The target was a DUF4170 domain-containing protein from Sphingomonas, possibly a single domain of a longer chain. Its binding site spanned a helix face, neighbouring strands and nearby loops.

Target sequence: MSKLHLVFGGRVTDPQGLDFEDLKAIDFVGVYPDFASAKDAWRSASQKSIDDAEMKYVVVHLHRLLEEQDL

The binder was a nanobody, numbered sequentially along its chain.

Starting sequence: QVQLQESGGGLVQPGGSLRLSCAASGSIFSDNFMGWYRQTPGNQRELVATIFTDGDTDYADSLKGRFTISRENAENTVYLQMNSLKPEDTAIYYCKYWDAYPSYGDDDYWGQGTQVTVSS

Predicted starting complex, target first:
Amino acid sequence: MSKLHLVFGGRVTDPQGLDFEDLKAIDFVGVYPDFASAKDAWRSASQKSIDDAEMKYVVVHLHRLLEEQDL
Amino acid sequence: QVQLQESGGGLVQPGGSLRLSCAASGSIFSDNFMGWYRQTPGNQRELVATIFTDGDTDYADSLKGRFTISRENAENTVYLQMNSLKPEDTAIYYCKYWDAYPSYGDDDYWGQGTQVTVSS
């Protein structure tokens, strides 16, 4: 089975956390069928914003959000 | 959790060299960025150099040719060789580690910073 992964990012208010400065300005990169494609998208987005220390991109394992412990 | 241990800062004369080191330990993922940012008082942290686990590098345009980043993946350690140092290179240099997976409360790891001072 394909395992869905979400890639998104934005500017954070604290580089040590995930408190995004403006939740209406999140860059939703995409949803991907496997980790390899999600990682490539994450790497590309991260590299394009590499000069901004407060831009942060992450991969979220969407397939795990439907697992029992998440409900 | 990732812990960063930095070393190598200090005082040098203009034209001198320093080599910074940063070792990452803990929950290290196989594909990550490590690198260096620097900060002067009253300014945001600016890129110095980064390196991905496959060896691909990025540098601030103004530092090209003078600074070289490298890494040893077996030790999860990144190095910054700084040559031809100038007074404007004076700053606190921060090691940064980041990967694709968030951990609760702290998804990017920064070192404590090491002072580099280039005195004229």
């Amino acid at each position: 089975m394909s395992k869905l992964h979400l890639v998104f990012g934005g500017r954070v208010t604290d580089p040590q956390g995930l408190d995004f400065e403006d939740l209406k300005a999140i860059d939703f990169v995409g949803v991907y069928p496997d980790f390899a494609s999600a990682k490539d998208a994450w790497r590309s987005a991260s590299q394009k914003s590499i000069d901004d220390a407060e831009m942060k991109y992450v991969v979220v394992h969407l397939h795990r959000l439907l697992e029992e412990q998440d409900l | 959790q990732v812990q960063l241990q930095e070393s190598g800062g200090g005082l040098v004369q203009p034209g001198g060299s320093l080599r910074l080191s940063c070792a990452a330990s803990g929950s290290i993922f196989s594909d990550n960025f490590m690198g260096w940012y620097r900060q002067t008082p009253g300014n945001q942290r600016e890129l110095v150099a980064t390196i991905f686990t496959d060896g691909d590098t990025d540098y601030a345009d103004s530092l090209k040719g003078r600074f070289t980043i490298s890494r040893e993946n077996a030790e999860n350690t990144v190095y910054l060789q700084m040559n031809s140092l100038k007074p404007e290179d004076t700053a606190i240099y921060y090691c940064k580690y980041w990967d694709a997976y968030p951990s609760y409360g702290d998804d990017d790891y920064w070192g404590q910073g090491t002072q580099v001072t280039v005195s004229s």

The target's helix presented F35, K39, W42, R43 and Q47, its strands K56, V59 and H61, and its loops Q16 and I50. All structures and outcomes here were computed, and none was measured. Each variant was compared with the parent, the best design up to that point.

## F29→M, W98→F, Y101→R

In the starting binder, F29 of CDR1 had no steady contact. In CDR3, W98 rested on target I50, and Y101 on target F35 and H61.

This variant was predicted to be affinity-enhancing and became the parent. M29 reached target F35, and F98 lay against both W42 and I50, while R101 only grazed V58. The added hydrophobic packing may have helped, but no single swap could be credited.

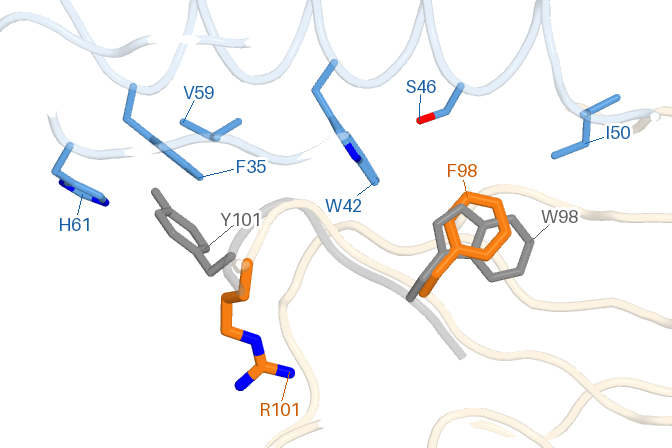
W98→F and Y101→R near target F35, W42, I50 and H61, with old side chains gray, new ones orange and target residues blue. Here and below, any dashes link polar atoms that lie close in one sampled model; the text follows the consensus of the predictions, so the two can differ.

## D99→G

Binder D99, in CDR3, only brushed target W42 and Y57.

With this swap, the binder was predicted to bind more readily, and G99 was carried forward. Its backbone hydrogen-bonded to target W42. Binder R101 also settled on target F35, and D108 and Y109 engaged Q16, although some CDR1 and CDR2 packing was lost. Removing a charged side chain from beside aromatic rings probably let the loop approach more closely.

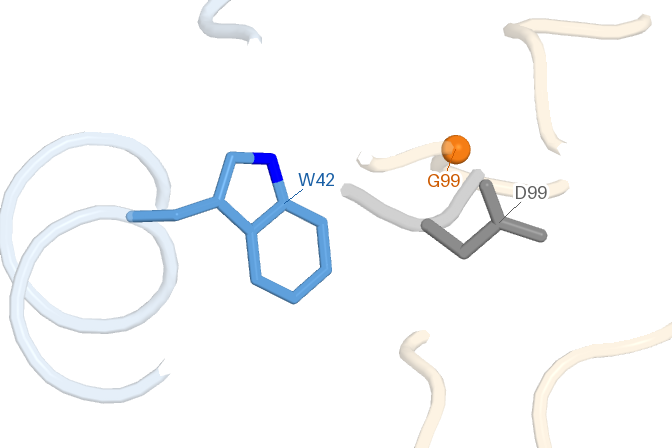
D99→G beside target W42.

## F98→S, S103→A, Y109→L

Within CDR3, F98 leaned on target I50 and Y109 on Q16, while S103 had no lasting contact.

The variant showed greatly reduced predicted binding and was dropped. S98 and L109 hardly reached the target, A103 remained uninvolved, and the bond from G99 to target W42 disappeared. Losing the aromatic rings plausibly left the loop poorly supported.

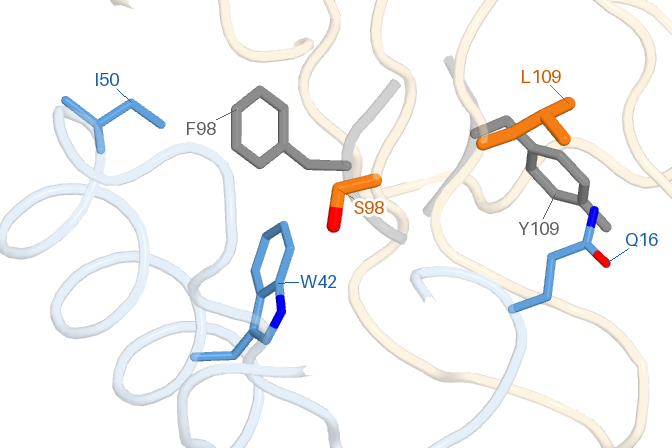
F98→S and Y109→L with target Q16, W42 and I50.

## F33→Y, D108→S, Y109→I

F33 of CDR1 covered target W42, R43 and Q47. In CDR3, D108 lay against target K56 and bonded to Q16 through its backbone, and Y109 also touched Q16.

Together, these swaps pushed predicted binding sharply downward, so the parent stayed. Y33 gained a hydrogen bond to the backbone of target R43, but S108 barely met K56 and I109 lost contact. The backbone bond between binder A100 and target V59 also went. A loosened CDR3 may have outweighed any gain in CDR1.

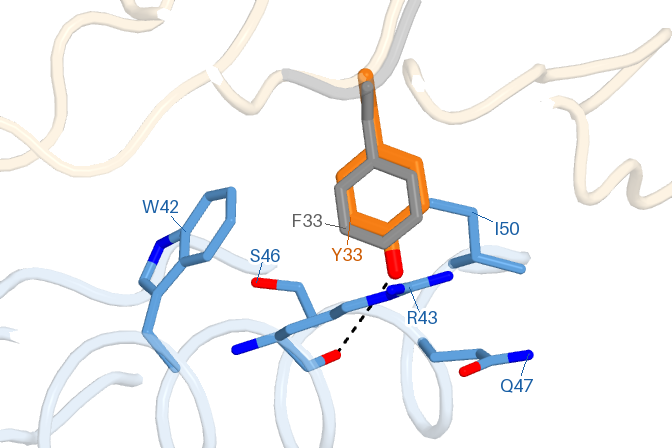
F33→Y among target W42, R43, Q47 and I50.

## F33→L

Here F33, the binder's ring over target W42, R43 and Q47, was changed alone.

The swap raised predicted affinity, and this variant became the parent. L33 touched only target Q47, and binder D31 lost its salt bridge to K39. However, binder D58 regained target I50, A100 reached K39, and R101 hydrogen-bonded to H61. A smaller hydrophobic side chain may have let the surrounding loops seat better.

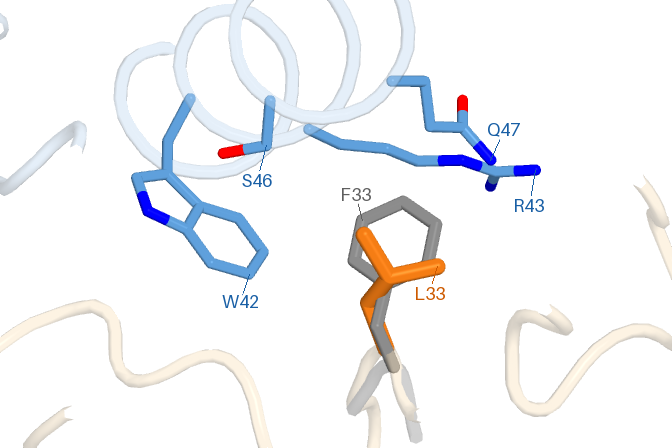
F33→L facing target W42, R43 and Q47.

## R101→I

R101 of CDR3 lay on target F35 and hydrogen-bonded to H61.

The variant was classed as affinity-preserving in the prediction, and R101 was retained. I101 kept the F35 contact without the hydrogen bond, while binder D108 picked up target P15. This suggested that neither the positive charge nor the bond was essential.

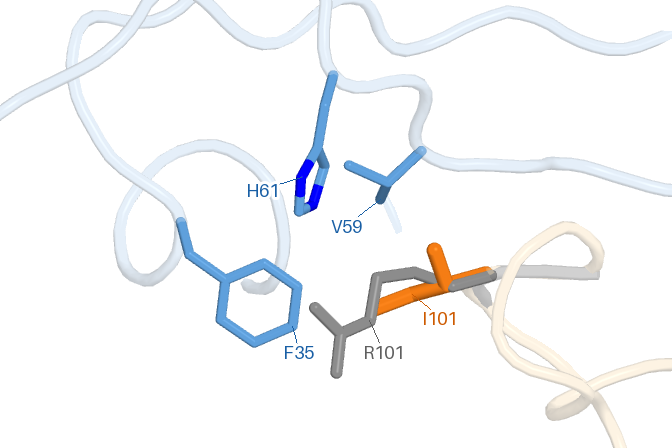
R101→I with target F35, V59 and H61.

## R101→Y

The same arginine, which bridged target F35 and H61, was returned to the starting tyrosine.

The binder was expected to bind about as before, and the parent stood. Y101 packed against target F35 and V59. Quite different side chains apparently served here, each offering F35 some nonpolar surface.

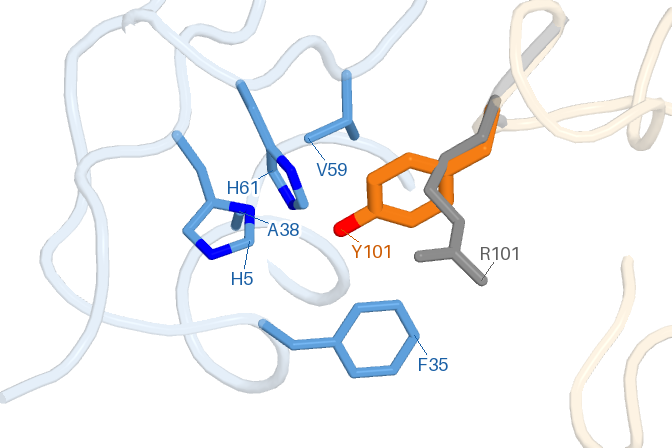
R101→Y near target F35, V59 and H61.

## L33→N, T50→F, Y104→T

Binder L33 touched target Q47, T50 of CDR2 touched target I50, and Y104 of CDR3 rested on H61.

This variant showed far weaker predicted binding and was discarded. The complex could not be modelled with confidence, so contacts offered no explanation. Crowding at position 50 and lost packing at 33 or 104 were both possible.

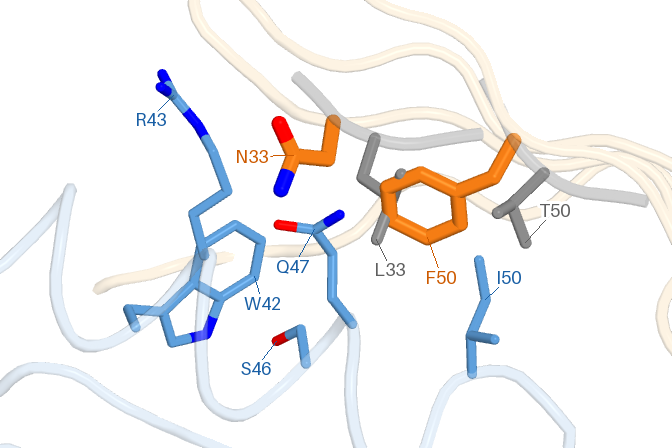
L33→N and T50→F with target W42, R43, Q47 and I50.

## D56→T, G99→E, A100→L

D56 of CDR2 formed a salt bridge with target R43 and a hydrogen bond with Q47. Binder G99 bonded to W42, while A100 packed on K39 and W42 and paired with the V59 backbone.

These swaps drove predicted binding steeply down and were not kept. L100 preserved the backbone pairing and touched more of the target, but T56 scarcely reached R43, and E99 lacked glycine's bond to W42. The broken charge pair and the side chain at 99 were both plausible causes.

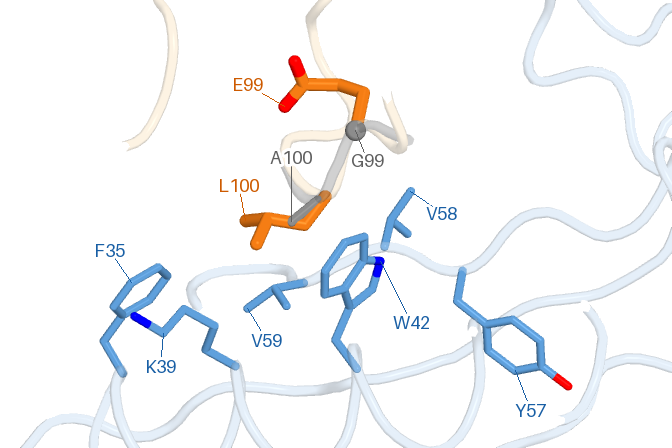
A100→L and G99→E with target F35, K39, W42 and V59.

## D54→T

D54, also in CDR2, made its own salt bridge with target R43.

This single swap lowered predicted affinity greatly, and D54 stayed. The binder adopted a different pose, with T54 against target V58. Neutral threonine could not replace the charge pair, which had probably helped fix the binder's orientation.

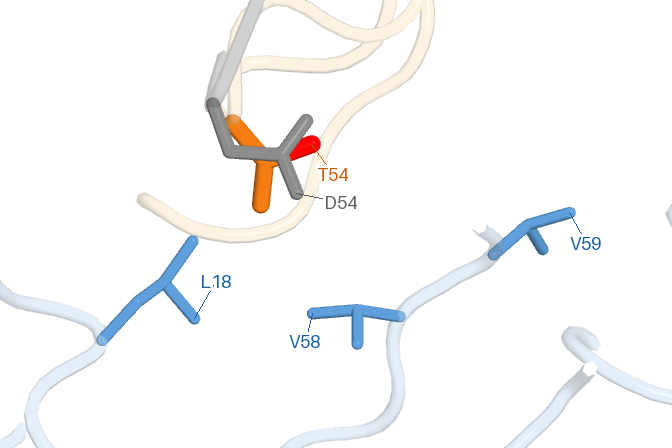
D54→T with target L18, V58 and V59, the old binder laid onto the new pose.

## D31→L, T50→N, D107→Y

The backbone of binder D31 bonded to target K39, and binder T50 met target I50. D107 of CDR3 touched Q16, bonded to the G17 backbone and formed a salt bridge with K56.

The variant was predicted to be strongly affinity-lowering and was set aside. No reliable pose emerged. Removing acidic groups near the target's lysines may have contributed, as may placing a polar amide against I50.

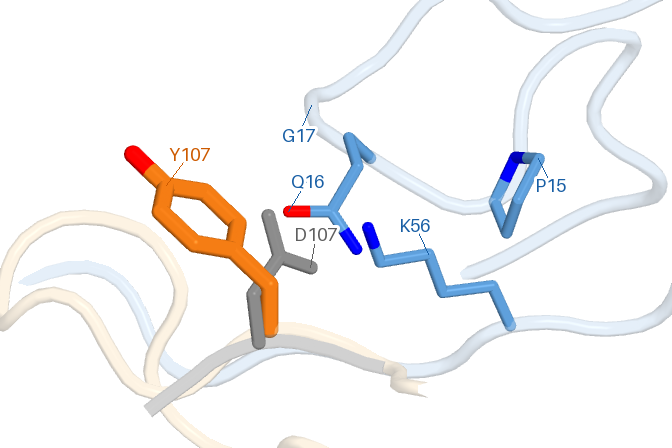
D107→Y near target Q16, G17 and K56, the variant laid onto the earlier design's pose.

## T50→V

Binder T50, which packed against target I50, was replaced on its own.

The binder was predicted to bind much as before, so the parent kept threonine. V50 made the same contact, although binder R101 lost its bond to target H61. Valine resembles threonine in shape but lacks the hydroxyl, suggesting that compact packing was enough here.

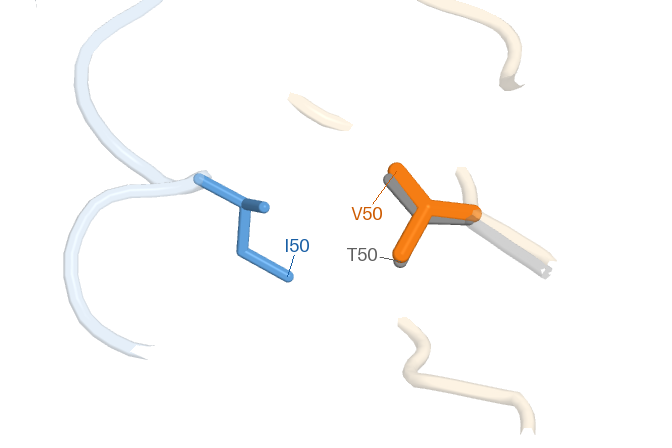
T50→V against target I50.

## L33→Y, D58→T, D107→H

Binder L33 lay on target Q47 and D58 of CDR2 on I50, while D107 held Q16, G17 and K56.

The variant showed a large fall in predicted binding and was rejected. Y33 packed on target W42 and R43, and both Y33 and T58 hydrogen-bonded to Q47. Yet H107 only skimmed K56, binder D56 lost its Q47 bond, and G99 lost its W42 bond. The new bonds seemed to displace existing ones, and the missing salt bridge may have added to the cost.

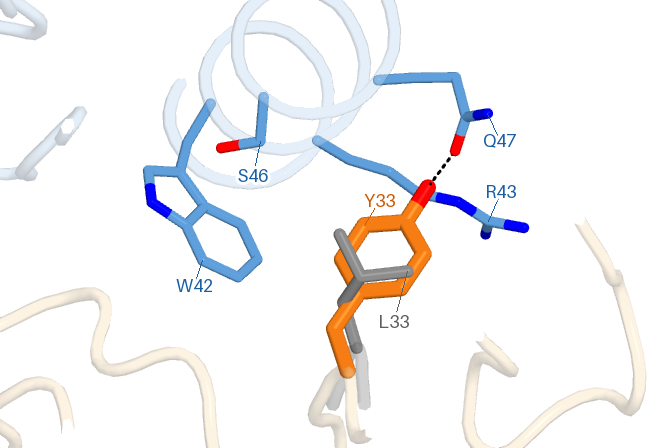
L33→Y with target W42, R43, S46 and Q47.

## F98→Y, R101→K, D108→L

In CDR3, F98 packed on target W42 and I50, R101 engaged F35 and H61, and D108 contacted Q16 and K56.

These swaps sent predicted binding far downward, leaving the parent in place. The pose shifted, with Y98 leaving target I50 and bonding to the Y57 backbone. L108 kept the Q16 bond, but K101 barely reached V59, and binder M29 came off F35. The new hydroxyl may have drawn the loop out of position, though its effect was not isolated.

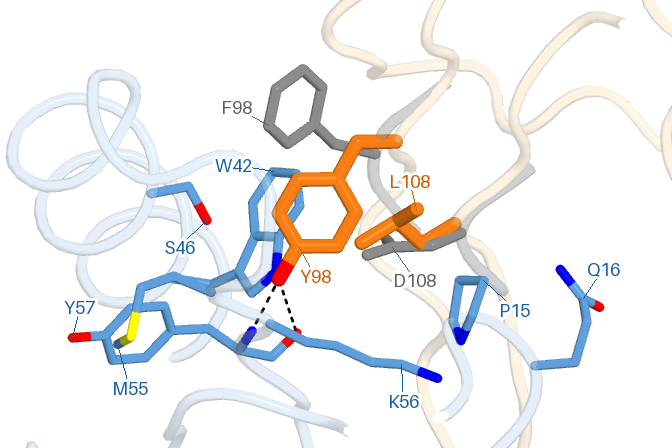
F98→Y and D108→L with target Q16, W42, K56 and Y57.

## G99→K, A100→Y, R101→F

Binder G99 bonded to target W42, A100 met K39, W42 and V59, and R101 spanned F35 and H61.

The combination cut predicted affinity severely and was not adopted. Y100 and F101 packed broadly over target F35 and V59, but K99 merely grazed W42 and Y57, without glycine's bond. Since tyrosine had been tolerated at 101, the added bulk at 99 or 100 was the likelier cause.

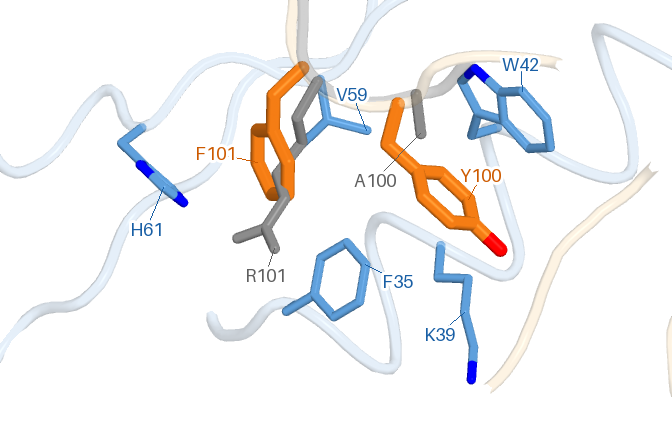
A100→Y and R101→F over target F35, K39, W42, V59 and H61.

## G99→R

Binder G99, with its backbone bond to target W42, was swapped alone.

This variant was predicted to be strongly affinity-lowering, and glycine remained. No trustworthy pose was found. Alongside the aspartate, glutamate and lysine results, this suggested little room for a side chain of either charge, although small neutral ones went untested.

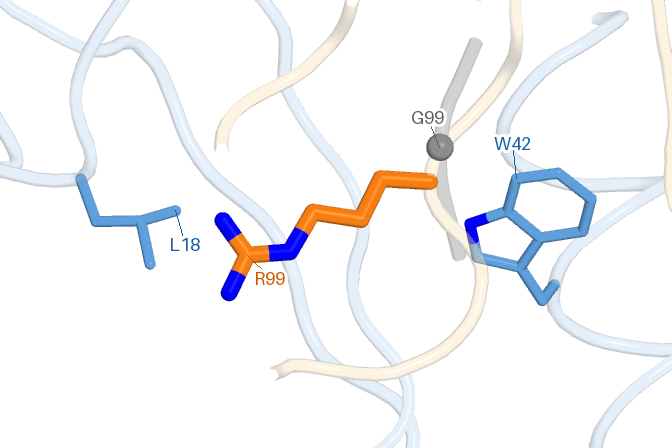
G99→R near target L18 and W42.

## What the target wanted

The best design carried F29→M, F33→L, W98→F, D99→G and Y101→R. It was predicted to bind far better than the start, with a confidently modelled interface.

Final sequence: QVQLQESGGGLVQPGGSLRLSCAASGSIMSDNLMGWYRQTPGNQRELVATIFTDGDTDYADSLKGRFTISRENAENTVYLQMNSLKPEDTAIYYCKYFGARPSYGDDDYWGQGTQVTVSS

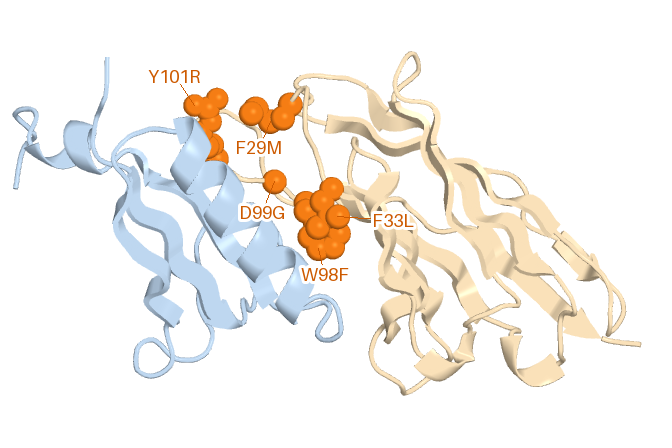
The final complex, target pale blue and binder pale orange, with side chains that differ from the start as orange spheres.

The predictions favored a CDR3 lying close to the target, with glycine at 99 beside W42 and the backbone of A100 paired with V59. They also favored acidic side chains opposite basic ones: binder D54 and D56 at target R43, and binder D107 at target K56. Of these, only D54 was tested alone.

Target I50 was met by binder F98, framework L47 and a compact threonine or valine at 50. Leucine was preferred to phenylalanine at binder position 33, while 101 accepted arginine, isoleucine or tyrosine against target F35.

The predictions argued against charged or long side chains at 99 and against removing the acid at 54. Less directly, they discouraged tyrosine at 33 and disturbing the binder's 107 to 109 stretch. Extra contacts from larger side chains did not rescue variants that gave up the existing salt bridges or backbone bonds.